# A helical minibinder against a YicC-like domain protein

The starting design is a 65-residue, two-helix minibinder lying against the helices of an endoribonuclease YicC-like C-terminal domain-containing protein from Gammaproteobacteria. All structures and effects on binding described here come from computation, not experiment.

Target: MLQTRLDAIVEQVAIVREHMPTVMQWQRDKLTNRLAEITGELDPARLEQEMVILAQKMDVAEEMDRLDAHVAETQRILKKGGAQGRRLDFMMQEFNRESNTLASKSISSDVTAAAVELKVLIEQIQNVE

Starting design: SRRKKIKKILKRLRNLLKMLKKMKKKAEKKIEKDPDDDYAIIEYYIITILIIIATALIKILEAML

A model of the two together, with the target as the first chain:
Amino acid sequence: MLQTRLDAIVEQVAIVREHMPTVMQWQRDKLTNRLAEITGELDPARLEQEMVILAQKMDVAEEMDRLDAHVAETQRILKKGGAQGRRLDFMMQEFNRESNTLASKSISSDVTAAAVELKVLIEQIQNVE
Amino acid sequence: SRRKKIKKILKRLRNLLKMLKKMKKKAEKKIEKDPDDDYAIIEYYIITILIIIATALIKILEAML
């Protein structure tokens, strides 16, 4: 039963991973093309805005890489058994860090609020004895 | 009790997951209407990551019950 629930999480991550490289490459190509169009422009504010958008997209790609590592580590901890509490506490700390990072990267107030709520819930899980 | 605390957190996580899924569908519709909406694309991926984390946390807590 525990292993079956882990397999469901792994399956969800695998689905996202299969689609993510193609979408990220498409996004990078599109931003590169926009940068090429802007290179001859005299408007520094436009260039600065495009660089902010590019930086945000690269940050999200880095978060996906971190998520893959954390899911794999969680899976390994649950497979080993034994004294799982301390290892799960380390993984909760990593999920909390990811939630904080995502809250700071979102420009939508609704998404920011959801990321903050997730952070609060992770902290409450860490306080369960 | 520990079991009571876990069940309370699970209820809040499940509610949060429902809200995140609605937000994901809203972002998907924005991207369908304007595939060049870079902000909607960024938000879509942030929401997707949050859904994966929330789902993992739910499965962990259910295993702890």

Binder helix 1 follows the target's C-terminal stretch, from Asp110 to Glu129. Helix 2 begins with polar contacts, then presents Ile46, Ile49, Leu50, Ile53 and Leu57 to a hydrophobic surface around target Phe95, Leu102 and Leu118.

Each variant is built on and compared with the reference, the best design so far. Residues belong to the binder unless assigned to the target.

## The ends of helix 2

The change p.Ile41Met is predicted to leave binding about the same. Methionine keeps the contact with target Trp26 but loses target Gln27, and is not adopted.

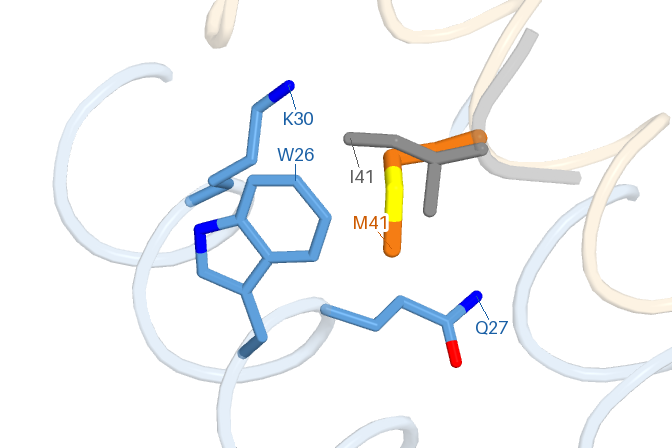
The change p.Ile41Met near target Trp26, Gln27 and Lys30, with the old side chain gray, the new one orange and target residues blue. Each close-up shows one of several predicted models, with close polar atoms joined by dashes; the text follows the consensus of the predictions, so the two can differ.

With p.Ala63Pro, predicted binding again holds level and the reference stands. The position's contact moves from target Leu2 to target Arg5. Proline usually disrupts helices, but may cost little so near the terminus.

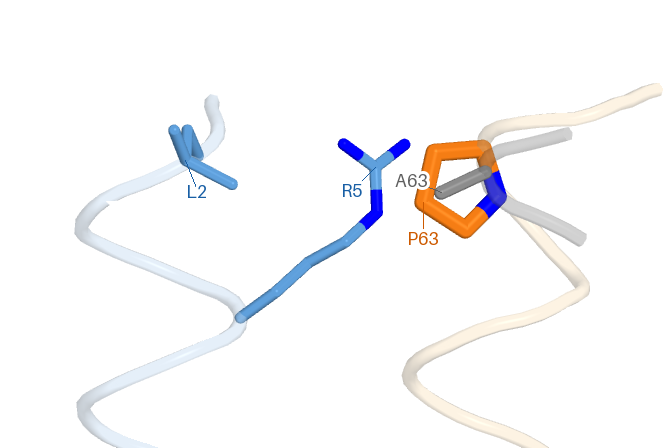
Target Leu2 and Arg5 beside p.Ala63Pro.

The pair p.Arg2Glu + p.Leu57Phe is predicted to weaken binding and is dropped. In the reference, Arg2 meets target Val128 and Glu129, while Leu57 sits among target Met92, Ile122 and Ile125. The variant cannot be placed reliably on the target, so its contacts offer no explanation.

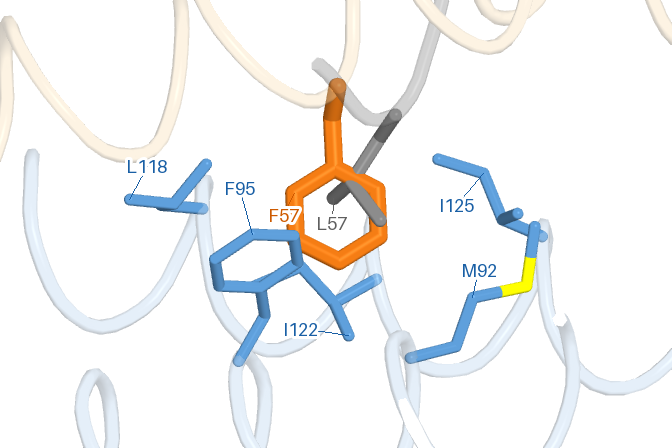
The p.Leu57Phe site, with target Met92, Phe95, Ile122 and Ile125.

The variant p.Ala56Thr is predicted to strengthen binding and becomes the reference. Alanine touches target Ile9, whereas threonine lies against target Thr74 and Phe95. Binder Ile49 and Ile53 also gain target Leu67, suggesting that the slightly larger side chain helps reseat the helix.

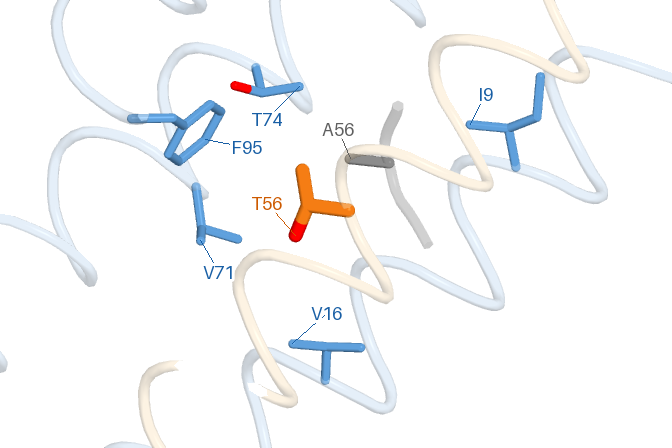
The change p.Ala56Thr among target Ile9, Thr74 and Phe95.

## Along the target's C-terminal helix

Together, p.Arg12Leu + p.Leu50Met make no clear difference to predicted binding, and neither is kept. Leu12 retains target Leu121 but gives up arginine's salt bridge to target Glu117 and hydrogen bond to target Gln124. Met50 trades target Leu102 for target Ala114 and Leu118. The changes may offset each other, or both may matter little.

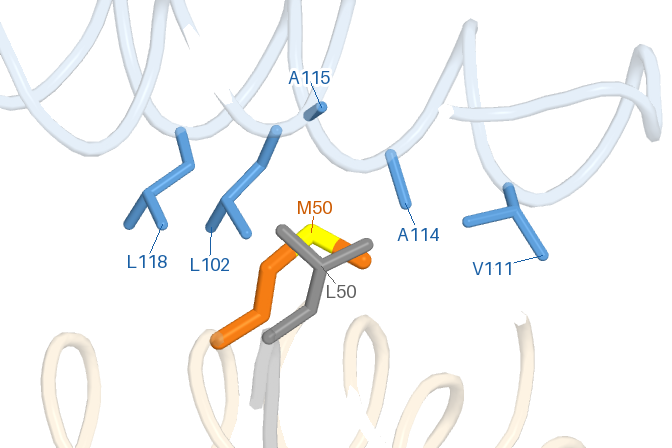
Target Leu102, Ala114, Ala115 and Leu118 around p.Leu50Met.

Predicted binding is essentially unchanged by p.Ile9Trp, so isoleucine stays. The indole adds contacts with target Leu121 and Val128 and a hydrogen bond to target Gln124. However, Ile6 loses target Val128 and Leu57 loses target Ile125, so the ring may merely take over surface that its neighbors covered.

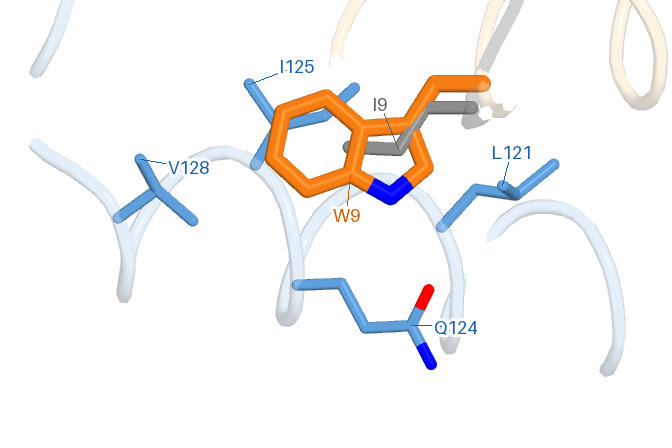
The change p.Ile9Trp beside target Leu121, Gln124, Ile125 and Val128.

On its own, p.Arg2Glu has little predicted effect on binding and is not retained. Either side chain rests against target Val128. This points to Phe57 as the likelier problem in the earlier pair, although the reference has since gained Thr56.

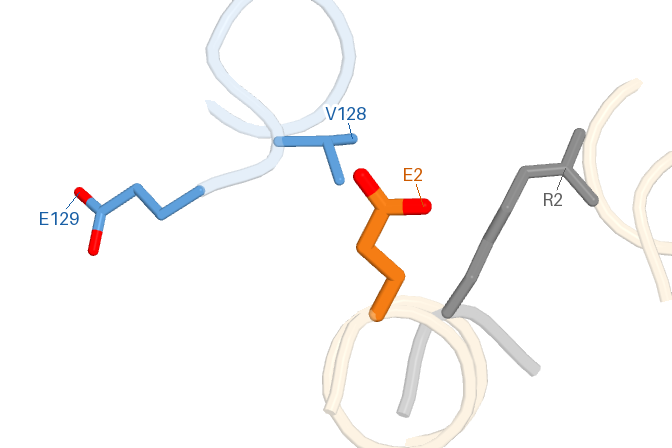
The p.Arg2Glu site, with target Val128 and Glu129.

## The middle of helix 2

The change p.Ile49Ala is predicted to strengthen binding greatly and is carried forward. Isoleucine contacts target Met64, Leu67 and Leu102, while alanine keeps only the last. Lost contacts alone do not explain a gain. Plausibly, the branched side chain crowds this spot, and a small, helix-favoring residue lets the whole helix fit more comfortably.

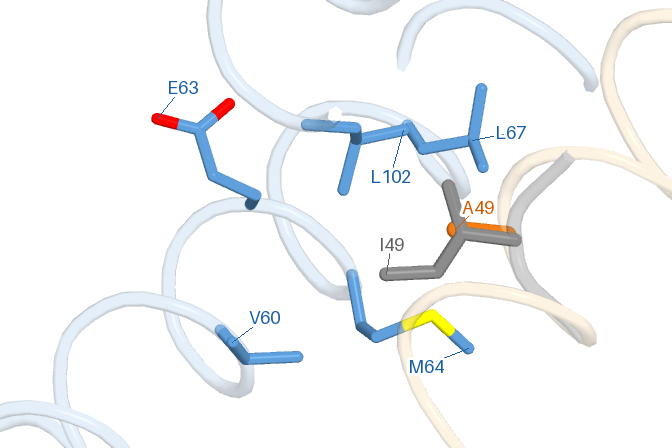
Target Met64, Leu67 and Leu102 around p.Ile49Ala.

For p.Thr48Ile + p.Ile53Val, the prediction is about equal binding, leaving the reference in place. Position 48 only grazes target Met64 with either residue. Val53 preserves the contacts with target Leu67, Phe95 and Leu118, which may be why shortening it is tolerated here.

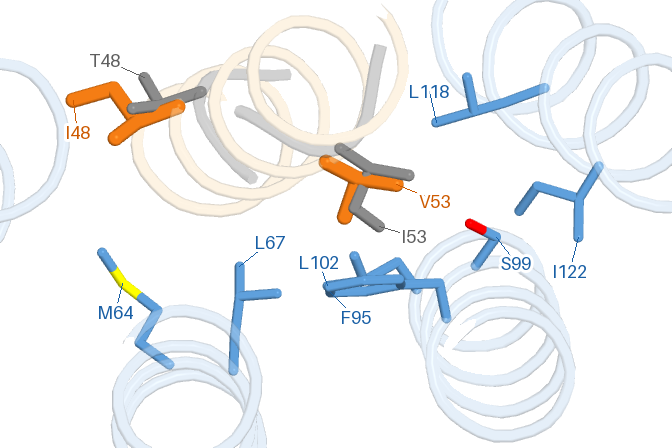
The pair p.Thr48Ile + p.Ile53Val near target Met64, Leu67, Phe95 and Leu118.

## The flanks of the hydrophobic core

Combining p.Glu43Tyr + p.Leu61Arg is predicted to weaken binding, and both are discarded. Glu43 hydrogen-bonds to a target loop, at Ser106 and the Ile107 backbone. Tyrosine bonds to target Asp110 instead, and binder Ile46 also loses hold of that loop. Arg61 gains a salt bridge to target Glu129. Releasing the loop is a plausible cost, but neither change is tested alone.

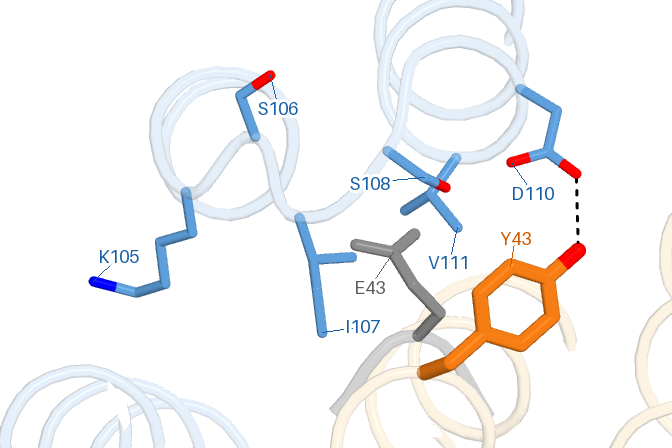
The change p.Glu43Tyr beside target Ser106, Ile107, Asp110 and Val111.

The pair p.Ile41Glu + p.Leu61Val is predicted to strengthen binding, and both enter the reference. Where Ile41 only brushes target Lys30, glutamate forms salt bridges to target Lys30 and Lys57 and lies against target Trp26. Val61 keeps target Ile125, while binder Ile60 and Met64 gain hydrophobic contacts. Charge pairing and a closer C-terminal fit could each contribute.

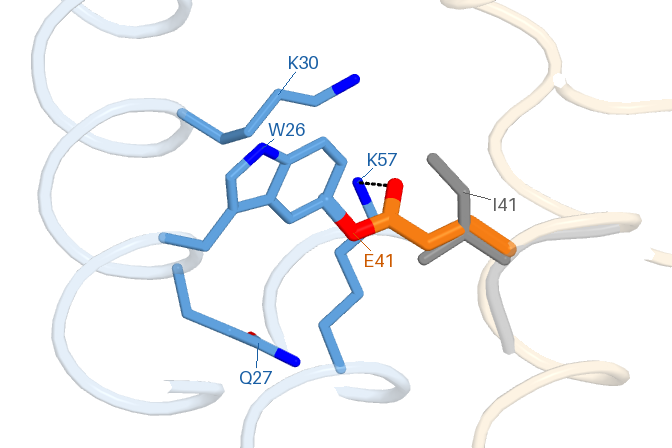
Target Trp26, Lys30 and Lys57 around p.Ile41Glu.

Introducing p.Leu57Trp is predicted to weaken binding, so leucine remains. Tryptophan keeps target Met92 and Ile122 and adds target Phe95. Taken with the Phe57 variant, this suggests that an aromatic ring is too bulky here, despite the added contact.

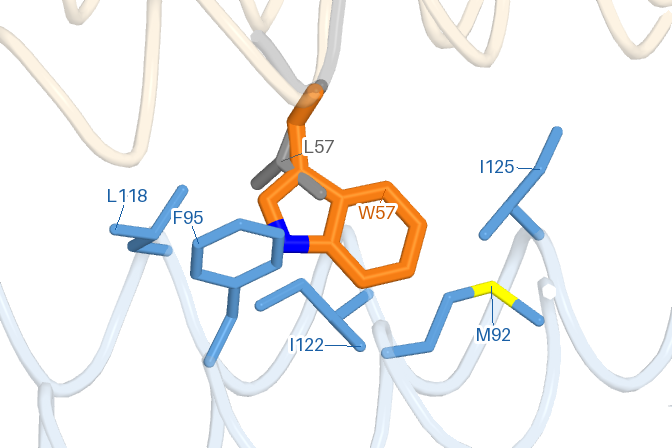
The p.Leu57Trp site, with target Met92, Phe95 and Ile122.

## The interface rim and the binder loop

With p.Thr48Gly, predicted binding hardly moves, and threonine stays. Its contact with target His19 gives way to a marginal one with target Val16, while Glu62 gains a salt bridge to target Arg5. As the Ile48 variant also suggests, this side chain seems to contribute little.

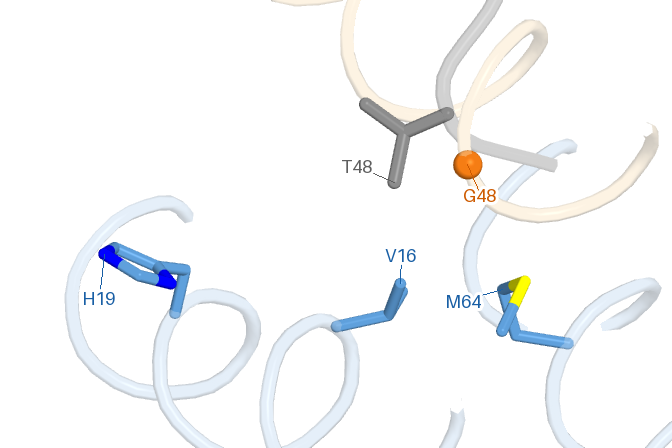
The change p.Thr48Gly near target Val16, His19 and Met64.

The loop change p.Pro35Trp is predicted to be neutral for binding and is left out. Proline is only just within reach of target Lys30, and tryptophan finds no lasting partner.

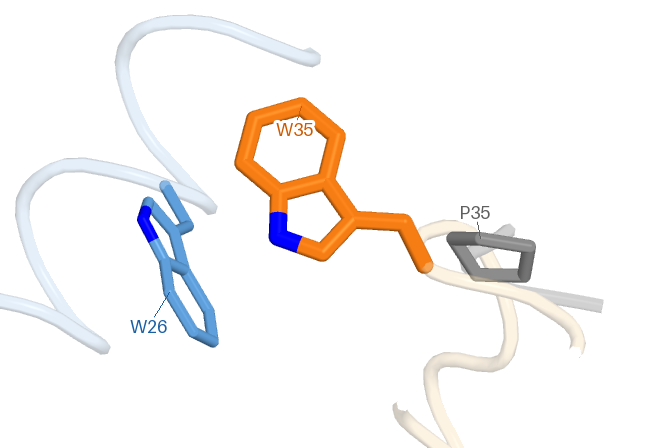
The p.Pro35Trp site, with target Trp26.

Next door, p.Asp36Glu leaves predicted binding much as it is, and aspartate stays. The longer acid approaches target Arg34 as well as target Lys30, but both contacts are marginal, probably too faint to help.

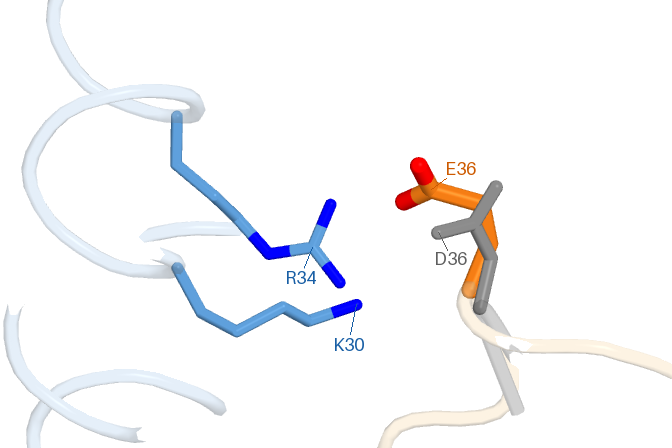
Target Lys30 and Arg34 beside p.Asp36Glu.

The variant p.Ile9Trp + p.Ile42Glu is predicted to weaken binding and is set aside. Trp9 again takes target Val128 from Ile6. Glu42 loses isoleucine's contact with target Lys57 and only skims target Lys105, forming no salt bridge. Since Trp9 alone is neutral on an earlier reference, Glu42 is the likelier cause, perhaps because this position needs nonpolar contact with the lysine's hydrocarbon stem.

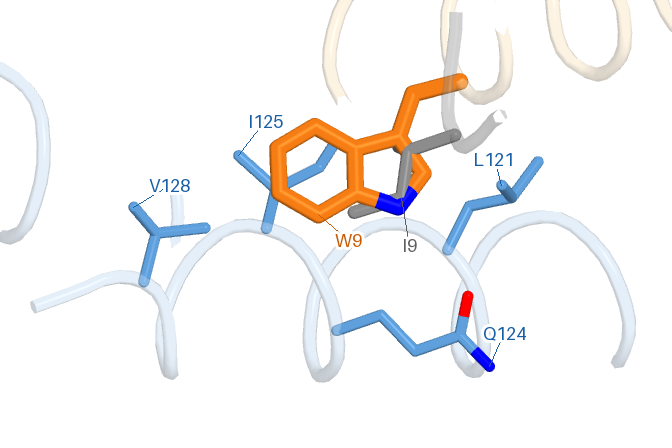
The change p.Ile9Trp with target Gln124, Ile125 and Val128.

## The whole interface

The best design carries p.Ile41Glu + p.Ile49Ala + p.Ala56Thr + p.Leu61Val. It is predicted to bind far more strongly than the starting design, and its interface is modelled with confidence.

Final design: SRRKKIKKILKRLRNLLKMLKKMKKKAEKKIEKDPDDDYAEIEYYIITALIIIATTLIKIVEAML

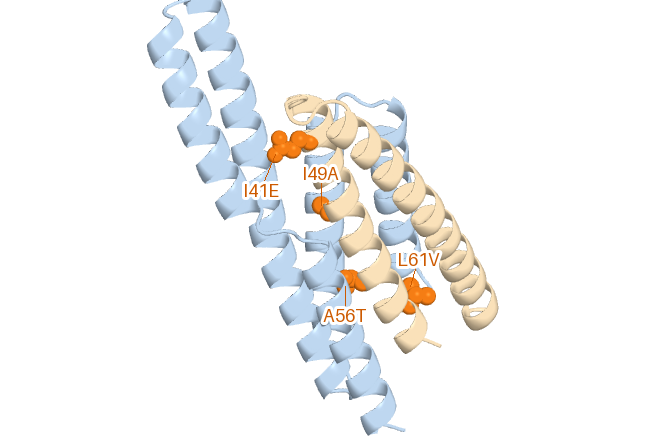
The final complex, with the target pale blue, the binder pale orange and side chains that differ from the start as orange spheres.

The predictions favor a hydrophobic helix 2 with carefully sized side chains. Alanine at 49, facing target Leu102, and threonine at 56, against target Thr74 and Phe95, have the clearest support. Aliphatic residues at 46, 50, 53, 57 and 60 complete the core, while Ile9, Leu13 and Leu16 cover the target's C-terminal helix.

Evidence for the flanks comes from paired changes. It favors glutamate at 41 between target Lys30 and Lys57, a nonpolar residue at 42, glutamate at 43 to hydrogen-bond with the target's Ser106 loop, and a compact valine at 61. The changes tried at 2, 35, 36, 48 and 63 bring no predicted gain. The predictions argue against isoleucine's bulk at 49 and aromatic rings at 57 and, less firmly, against an acid at 42 or tyrosine at 43 combined with arginine at 61.